Scientist: The target is pyridoxine 5'-phosphate synthase from Hyphomicrobiales: MPAKLSVNLNAIAMLRNRRDLPWPSVTGLGRIALQAGASGLTVHPRPDQRHIRFSDLQPIRDLIDDEFAGAEFNMEGYPNEEFLQLVERHEPEQVTLVPDDPAQATSDHGWDFRENQALLGKVVGRLKKKGFRVSLFADGDPDAEALKIAKETGADRIELYTGPYGGW

The starting nanobody, numbered sequentially along its chain, is: EVQLVESGGGLVQAGGSLRLSCAASGFTVGEHRNYWYRQAPGKEREWVAAISRGGRTNYADSVKGRFTISRDNSKNTVYLQMNSLKPEDTAVYYCNVKDVRGADGNVMYWGQGTQVTVSS

Here is the predicted structure of the unmutated complex.
């Protein structure tokens, strides 16, 4: 199976927001990435909308549905009710659950699976029942017990934290 | 094995109506987003409509207000009701589903298509 690339749009959205301009268009740059051969797009809509705004989500969903049927939309976030409602409304193909408090500026570590097993089991169960593929954010060197606990949540994938790439 | 079989296409006069069906086997239609696409001769395939897991619908601008996607979970079937048909709606219509249940990524399943021809 060849490797698949998902392009994260958060940094582009941050530049849009910090420049106090309506451009660059998040969907415009998403289109360029998909035209160049990316397999999908990834966003992390935080509650303060510092990078991706909630209003960006449906246009990205529509871009993929209309122009790039085979591409994947991945949403990352802390599994509070607001995020889960965004997921259920905009229906990404994949949901990546991250452990960071929404008030923090970045996701810079993976889940403590032992401490969060009950929460993750409940959330993964909710999402899997609705047909989502679920990925859990893990530290770059998770031990066998951590992986066993993560598997027991019913999640489909583990995403490994590889450090602060891309200037969070 | 996942299969999608379209039916209900045919020849119809402009202004007329058709109802397309997409019968599915090997998965449950209500657990996925379901799509209709179409492809006219010499043109790229274009998206027509989608229905979400929760039943929310979305449409291409060119068909909005004339076409309706729906789903009957008891029959494992997705429909496209097409009203006020125009010659530019002439195309092969495909139903599609993305199966995201595996860890390997999305698998696209397409039906064989059904021809819709709208005479002027």
């Amino acid at each position: 199976m060849p490797a698949k690339l998902s392009v994260n749009l958060n940094a582009i959205a941050m530049l849009r927001n910090r420049r106090d301009l309506p451009w660059p268009s998040v969907t415009g740059l998403g289109r360029i990435a998909l035209q160049a051969g990316a397999s999908g797009l990834t966003v992390h809509p935080r509650p303060d909308q510092r990078h991706i705004r909630f209003s960006d989500l449906q246009p990205i969903r529509d871009l993929i549905d209309d122009e790039f049927a085979g591409a994947e939309f991945n949403m990352e976030g802390y599994p509070n009710e607001e995020f889960l409602q965004l997921v259920e409304r905009h229906e990404p193909e994949q949901v990546t659950l991250v452990p960071d408090d929404p008030a923090q500026a970045t996701s810079d570590h993976g889940w403590d699976f032992r401490e969060n097993q009950a929460l993750l089991g409940k959330v993964v169960g909710r999402l899997k029942k609705k047909g989502f593929r679920v990925s859990l954010f893990a530290d770059g060197d998770p031990d066998a017990e951590a992986l066993k606990i993560a598997k027991e949540t019913g999640a489909d994938r583990i995403e490994l934290y590889t450090g602060p790439y891309g200037g969070w | 094995e996942v299969q999608l079989v379209e039916s209900g296409g045919g020849l119809v006069q402009a202004g007329g109506s058709l109802r397309l069906s997409c019968a599915a086997s090997g998965f449950t239609v209500g657990e996925h987003r379901n799509y209709w696409y179409r492809q006219a001769p010499g043109k790229e395939r274009e998206w027509v409509a989608a229905i979400s897991r929760g039943g929310r619908t979305n449409y291409a601008d060119s068909v909005k207000g004339r076409f309706t996607i729906s789903r009957d979970n008891s029959k494992n079937t997705v429909y496209l009701q097409m009203n006020s048909l125009k010659p530019e709606d002439t195309a092969v219509y495909y139903c599609n589903v993305k199966d995201v249940r595996g860890a390997d990524g999305n698998v696209m399943y397409w039906g064989q298509g059904t021809q819709v021809t709208v005479s002027s």

Colleague: All structures and binding outcomes here are computed predictions rather than measurements.

Scientist: Which way do the binder substitutions Lys98 to Ile, Gly102 to Tyr and Asn106 to Tyr, all in CDR3, move binding?

Colleague: Sharply downward, in the prediction. Lys98 originally forms a salt bridge with target Glu93 and hydrogen-bonds to the backbone of Ala69 and Ala71, which Ile's side chain cannot do. Asn106 hydrogen-bonds to target Arg133, which Gly102 grazes. The variant has no reliable pose, so blame is hard to assign.

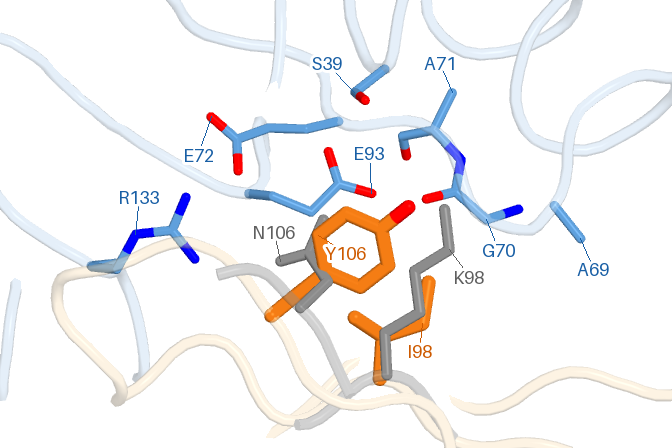
Lys98 to Ile and Asn106 to Tyr overlaid on the earlier pose near target Ala69, Glu93 and Arg133, with old side chains gray, new ones orange and target residues blue. Dashes in these pictures mark polar contacts in a single prediction; the description keeps to bonds found in a majority of the models.

Scientist: Is Asn58 to Arg, in CDR2, tolerated without loss of affinity?

Colleague: Yes, predicted affinity is about unchanged. A hydrogen bond to target Asp62 becomes salt bridges with Asp62 and Asp66, and binder Arg56 also pairs with Asp62. But framework residues Tyr37 and Trp47 lose contact with target Asp65, perhaps offsetting the gain. The starting design remains the incumbent.

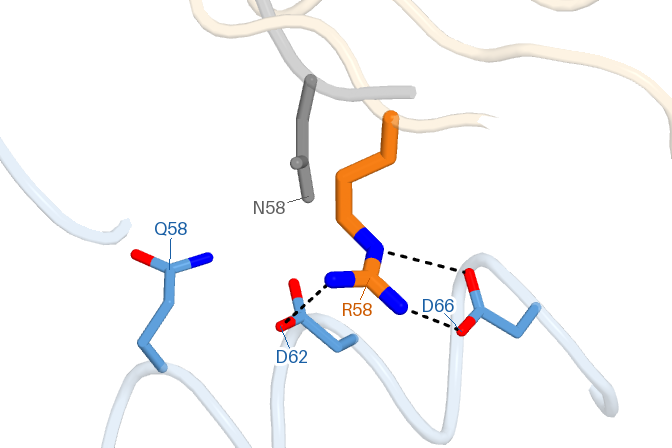
Asn58 to Arg, with target Gln58, Asp62 and Asp66.

Scientist: Does Val100 to Gln, in CDR3, make the binder stickier?

Colleague: No, it is predicted to be less sticky. Valine rests against target Glu93, and a longer, polar side chain may fit poorly there, though no dependable pose emerges to check that.

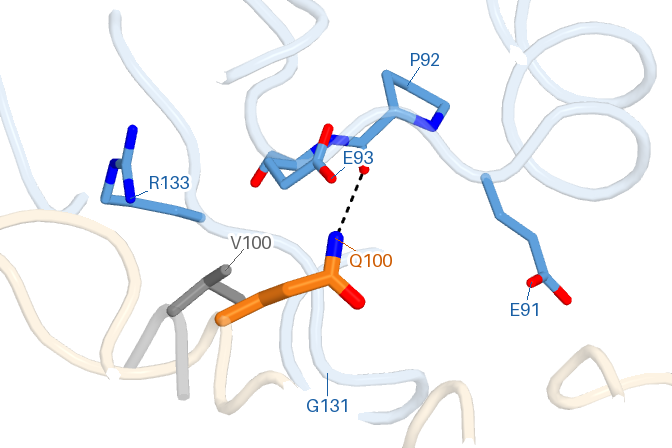
Val100 to Gln, with target Glu93 and Arg133.

Scientist: After Arg33 to Leu, in CDR1, does binding go down?

Colleague: Yes, modelled binding falls. Arg33 bridges to target Asp65 and Glu91, despite the like charge of Arg61 nearby. Leucine offers no charge pairing, which may matter in this design, but its placement is uncertain.

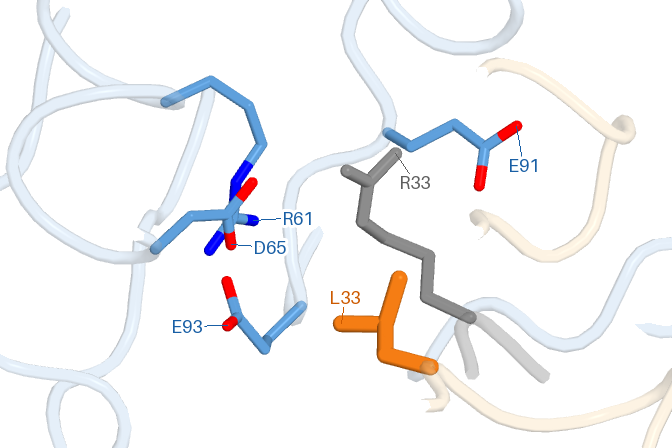
Arg33 to Leu, with target Arg61, Asp65 and Glu91.

Scientist: Where do Glu31 to Ile in CDR1, plus Arg101 to Gly and Asn106 to Thr in CDR3, take binding?

Colleague: Upward, as predicted, giving a new incumbent. Position 106 leaves target Glu93 and Arg133 for Glu72, where threonine packs and hydrogen-bonds through both backbone and side chain. Ile31, like the glutamate, only brushes the target around Lys130, and Gly101 grazes Arg133 where arginine had no stable contact. Thr106 makes the most visible gain, but the credit belongs to the set.

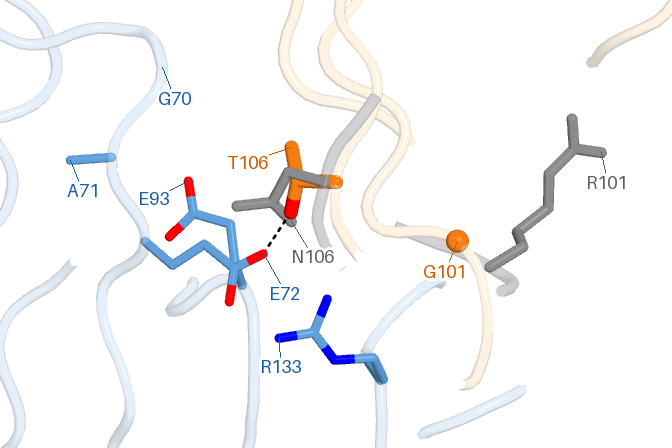
Asn106 to Thr and Arg101 to Gly, with target Glu72, Glu93 and Arg133.

Scientist: Are Asn58 to Leu, Val100 to Phe and Gly102 to Phe tolerated?

Colleague: No, predicted affinity is lost. Leu58 touches target Asp62 without the old hydrogen bond. Phe100 keeps Glu93 but loses valine's packing and backbone hydrogen bond with target Arg133, while Phe102 still only skims the surface. Binder Ser52 also releases Glu91. Greasier side chains seem a poor exchange for these polar contacts.

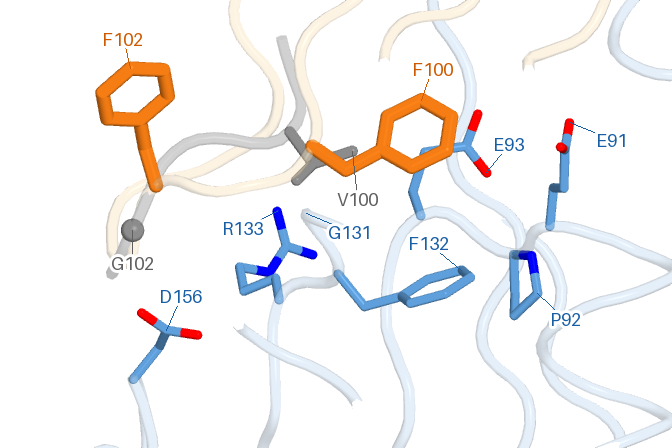
Val100 to Phe and Gly102 to Phe, with target Glu93, Arg133 and Asp156.

Scientist: Does Tyr35 to Phe, in CDR1, make it stickier?

Colleague: No, it is expected to be about equally sticky, so Tyr stays. The hydrogen bond to target Asp65 disappears while the ring still packs there, suggesting the hydroxyl contributes little.

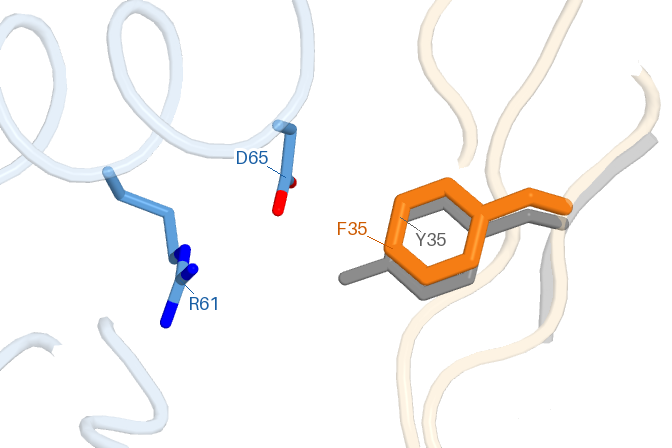
Tyr35 to Phe, with target Arg61 and Asp65.

Scientist: Does binding drop after Asp104 to Glu, in CDR3?

Colleague: No, computed binding stays level, and Asp is kept. Either acid makes only glancing contact with target Arg157, so the extra length has little to act on.

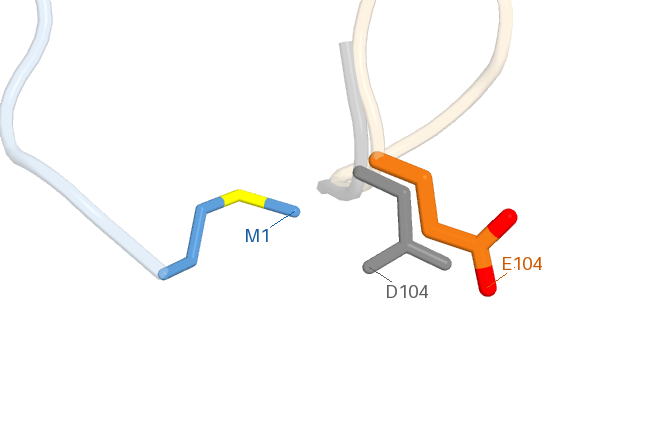
Asp104 to Glu, with target Met1.

Scientist: In what direction do Ile31 to Gln, Lys98 to His and Ala103 to Asn move binding?

Colleague: Steeply downward, by prediction, with no trustworthy pose. Ile31 is peripheral, and Ala103 bonds to target Arg157 through its backbone. Histidine, shorter and mostly neutral, is unlikely to reproduce lysine's bonds to Glu93, Ala69 and Ala71. Both designs replacing Lys98 fare badly, which implicates it without isolating it.

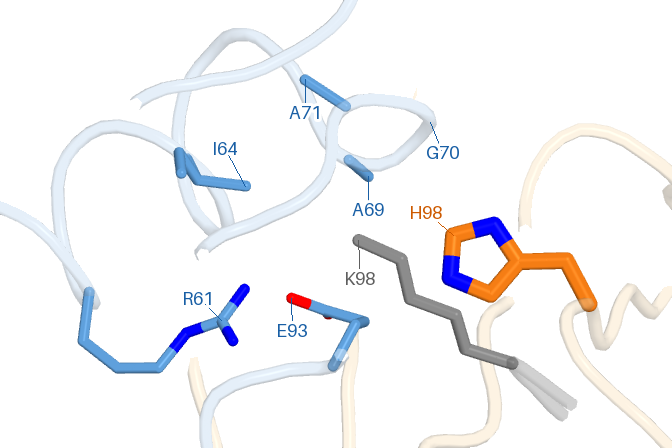
Lys98 to His, with target Ala69, Ala71 and Glu93.

Scientist: Can the binder take Ser52 to Arg in CDR2, Asn58 to Asp and Asp104 to Thr without losing affinity?

Colleague: No, modelled affinity declines. Arg52 trades serine's hydrogen bond to target Glu91 for a salt bridge with Asp65, but approaches the positive Arg61. Asp58 loses the bond to target Asp62, plausibly through repulsion between acids. Position 104 remains marginal.

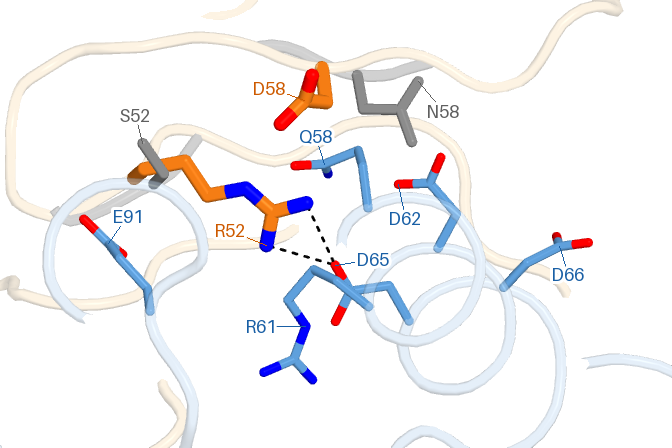
Ser52 to Arg and Asn58 to Asp, with target Arg61, Asp62, Asp65 and Glu91.

Scientist: Do Arg33 to Thr, Ser52 to Phe and Asp104 to Ser make it stickier?

Colleague: No, predicted stickiness is similar, and the incumbent stands. Thr33 gives up both salt bridges but also avoids target Arg61. Phe52 replaces a hydrogen bond with packing on Asp65 and Glu91, arginine's former partners, which may compensate. Ser104 scarcely touches the target. So Arg33 appears replaceable in some settings.

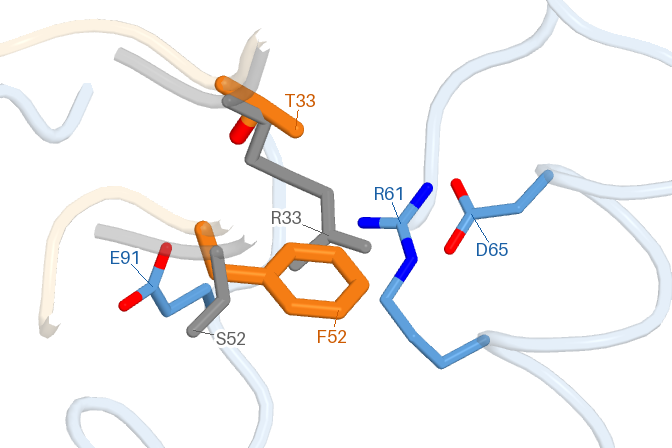
Arg33 to Thr and Ser52 to Phe, with target Arg61, Asp65 and Glu91.

Scientist: Does binding go down with Tyr35 to Arg?

Colleague: Yes, the prediction is weaker binding. Arginine gains a salt bridge with target Asp65, but gives up the ring's packing there and sits near Arg61. Binder Ser52 and Gly54 also lose their hydrogen bonds to Glu91. Since Phe is tolerated, this position seems to prefer a neutral ring.

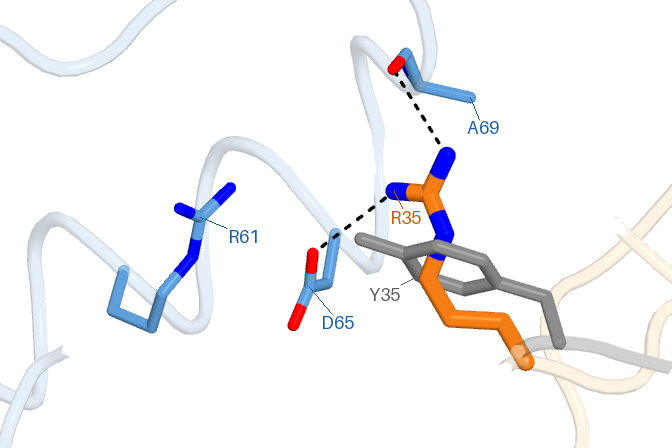
Tyr35 to Arg, with target Arg61, Asp65 and Ala69.

Scientist: Which way does Arg53 to Ile, in CDR2, move binding?

Colleague: Upward, in the model, and this becomes the incumbent. Isoleucine keeps the backbone hydrogen bond and packing with target Glu91, while losing the salt bridge and the contact with Phe132. Elsewhere, binder Tyr35 gains packing on Ala69 and Asp104 bonds to Lys4, as Ala103 releases Arg157. The contacts don't clearly explain the gain, though a less flexible side chain might steady the loop.

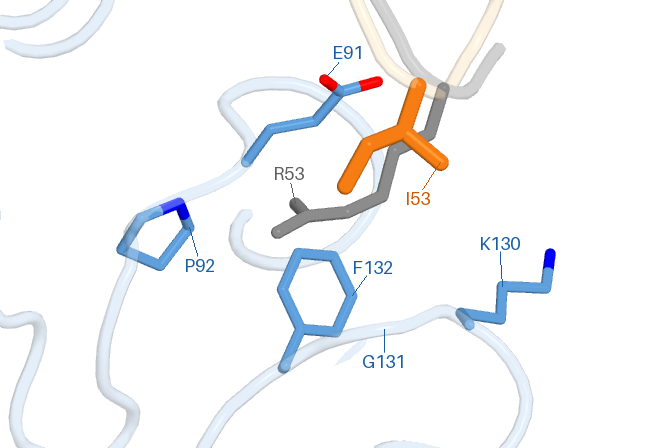
Arg53 to Ile, with target Glu91 and Phe132.

Scientist: Are His32 to Arg in CDR1, Asn58 to Arg and Ala103 to Pro tolerated?

Colleague: Yes, and predicted affinity even improves, so all three enter the incumbent. Position 58 goes from a hydrogen bond with target Asp66 to salt bridges with Asp62 and Asp66. Positions 32 and 103 have no lasting contact before or after. Arg58 suits this acidic patch, but alone it made little difference earlier, so its companions or the changed background may contribute.

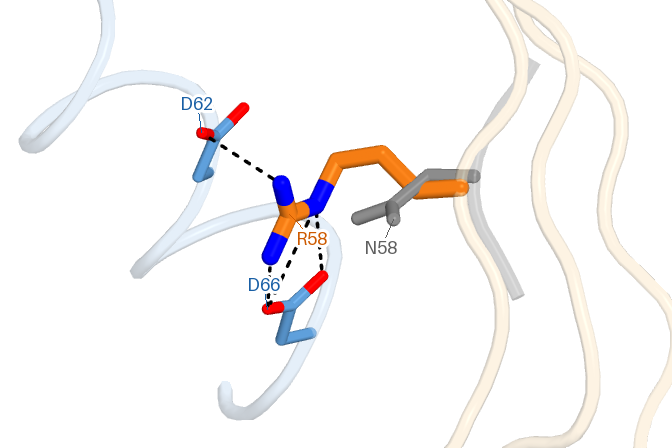
Asn58 to Arg, with target Asp62 and Asp66.

Scientist: Do Arg56 to Asn in CDR2, with Thr106 to Arg and Met108 to Leu in CDR3, make it stickier?

Colleague: No, it is predicted to be far less sticky. Asn56 loses arginine's salt bridge with target Asp62 and its packing on Gln58. Arg106 gains a hydrogen bond to target Ser39, but drops those to Glu72 and lies near the positive Lys4. Leu108 covers Ala69 and Gly70 as methionine does, making it the least likely cause.

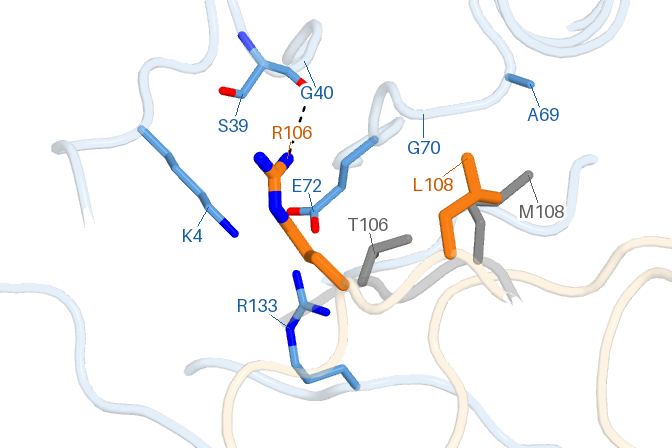
Thr106 to Arg and Met108 to Leu, with target Lys4, Ser39, Ala69 and Glu72.

Scientist: Does binding fall with Arg56 to Thr?

Colleague: Yes, computed binding falls. Short, neutral threonine keeps neither of arginine's contacts with target Gln58 and Asp62. Like asparagine, it lacks reach and charge, and this lone substitution shows that Arg56 contributes.

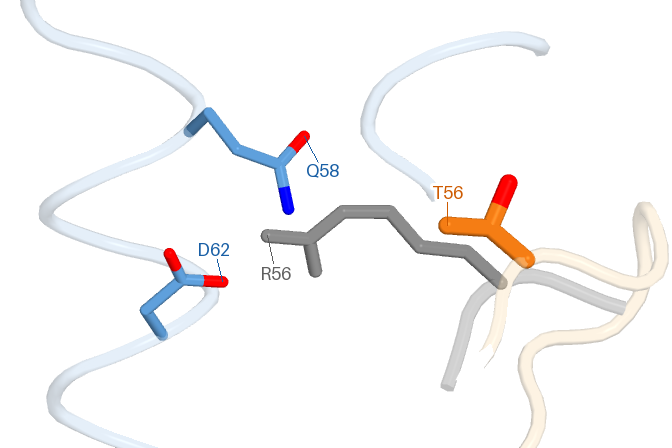
Arg56 to Thr, with target Gln58 and Asp62.

Scientist: Which design is best overall?

Colleague: The incumbent carrying Ile31, Arg32, Ile53, Arg58, Gly101, Pro103 and Thr106, which has a confident modelled interface and is predicted to bind far better than the start: EVQLVESGGGLVQAGGSLRLSCAASGFTVGIRRNYWYRQAPGKEREWVAAISIGGRTRYADSVKGRFTISRDNSKNTVYLQMNSLKPEDTAVYYCNVKDVGGPDGTVMYWGQGTQVTVSS

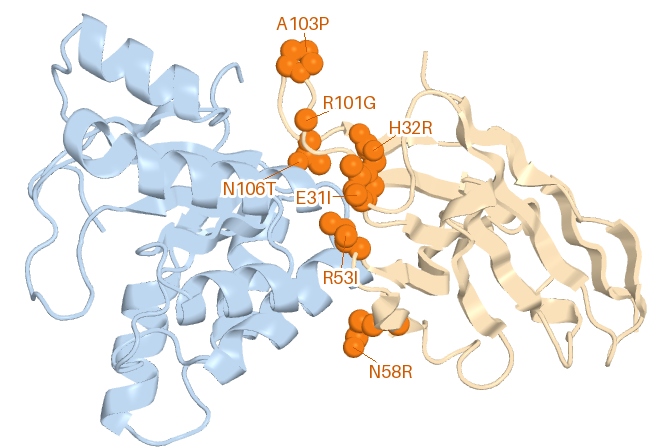
The whole final complex, with the target pale blue, the binder pale orange and side chains that differ from the start as orange spheres.

Scientist: What does this target want from a binder?

Colleague: The predictions favor positive charge aimed at particular target acids: binder Arg56 and Arg58 at Asp62 and Asp66, and probably Lys98 at Glu93. Binder Arg33 serves Asp65 and Glu91, though Thr33 with Phe52 does about as well.

They also favor an aromatic ring at binder position 35 against Asp65, Ile53 beside Glu91, compact Val100 against Glu93 and Arg133, and a small hydrogen-bonding residue such as Thr106 at Glu72. Binder position 104 seems permissive.

They argue against shortening binder Arg56, enlarging Val100 or putting an acid at 58, and against adding arginine near the target's Arg61 or Lys4, although several of those warnings rest on combined substitutions.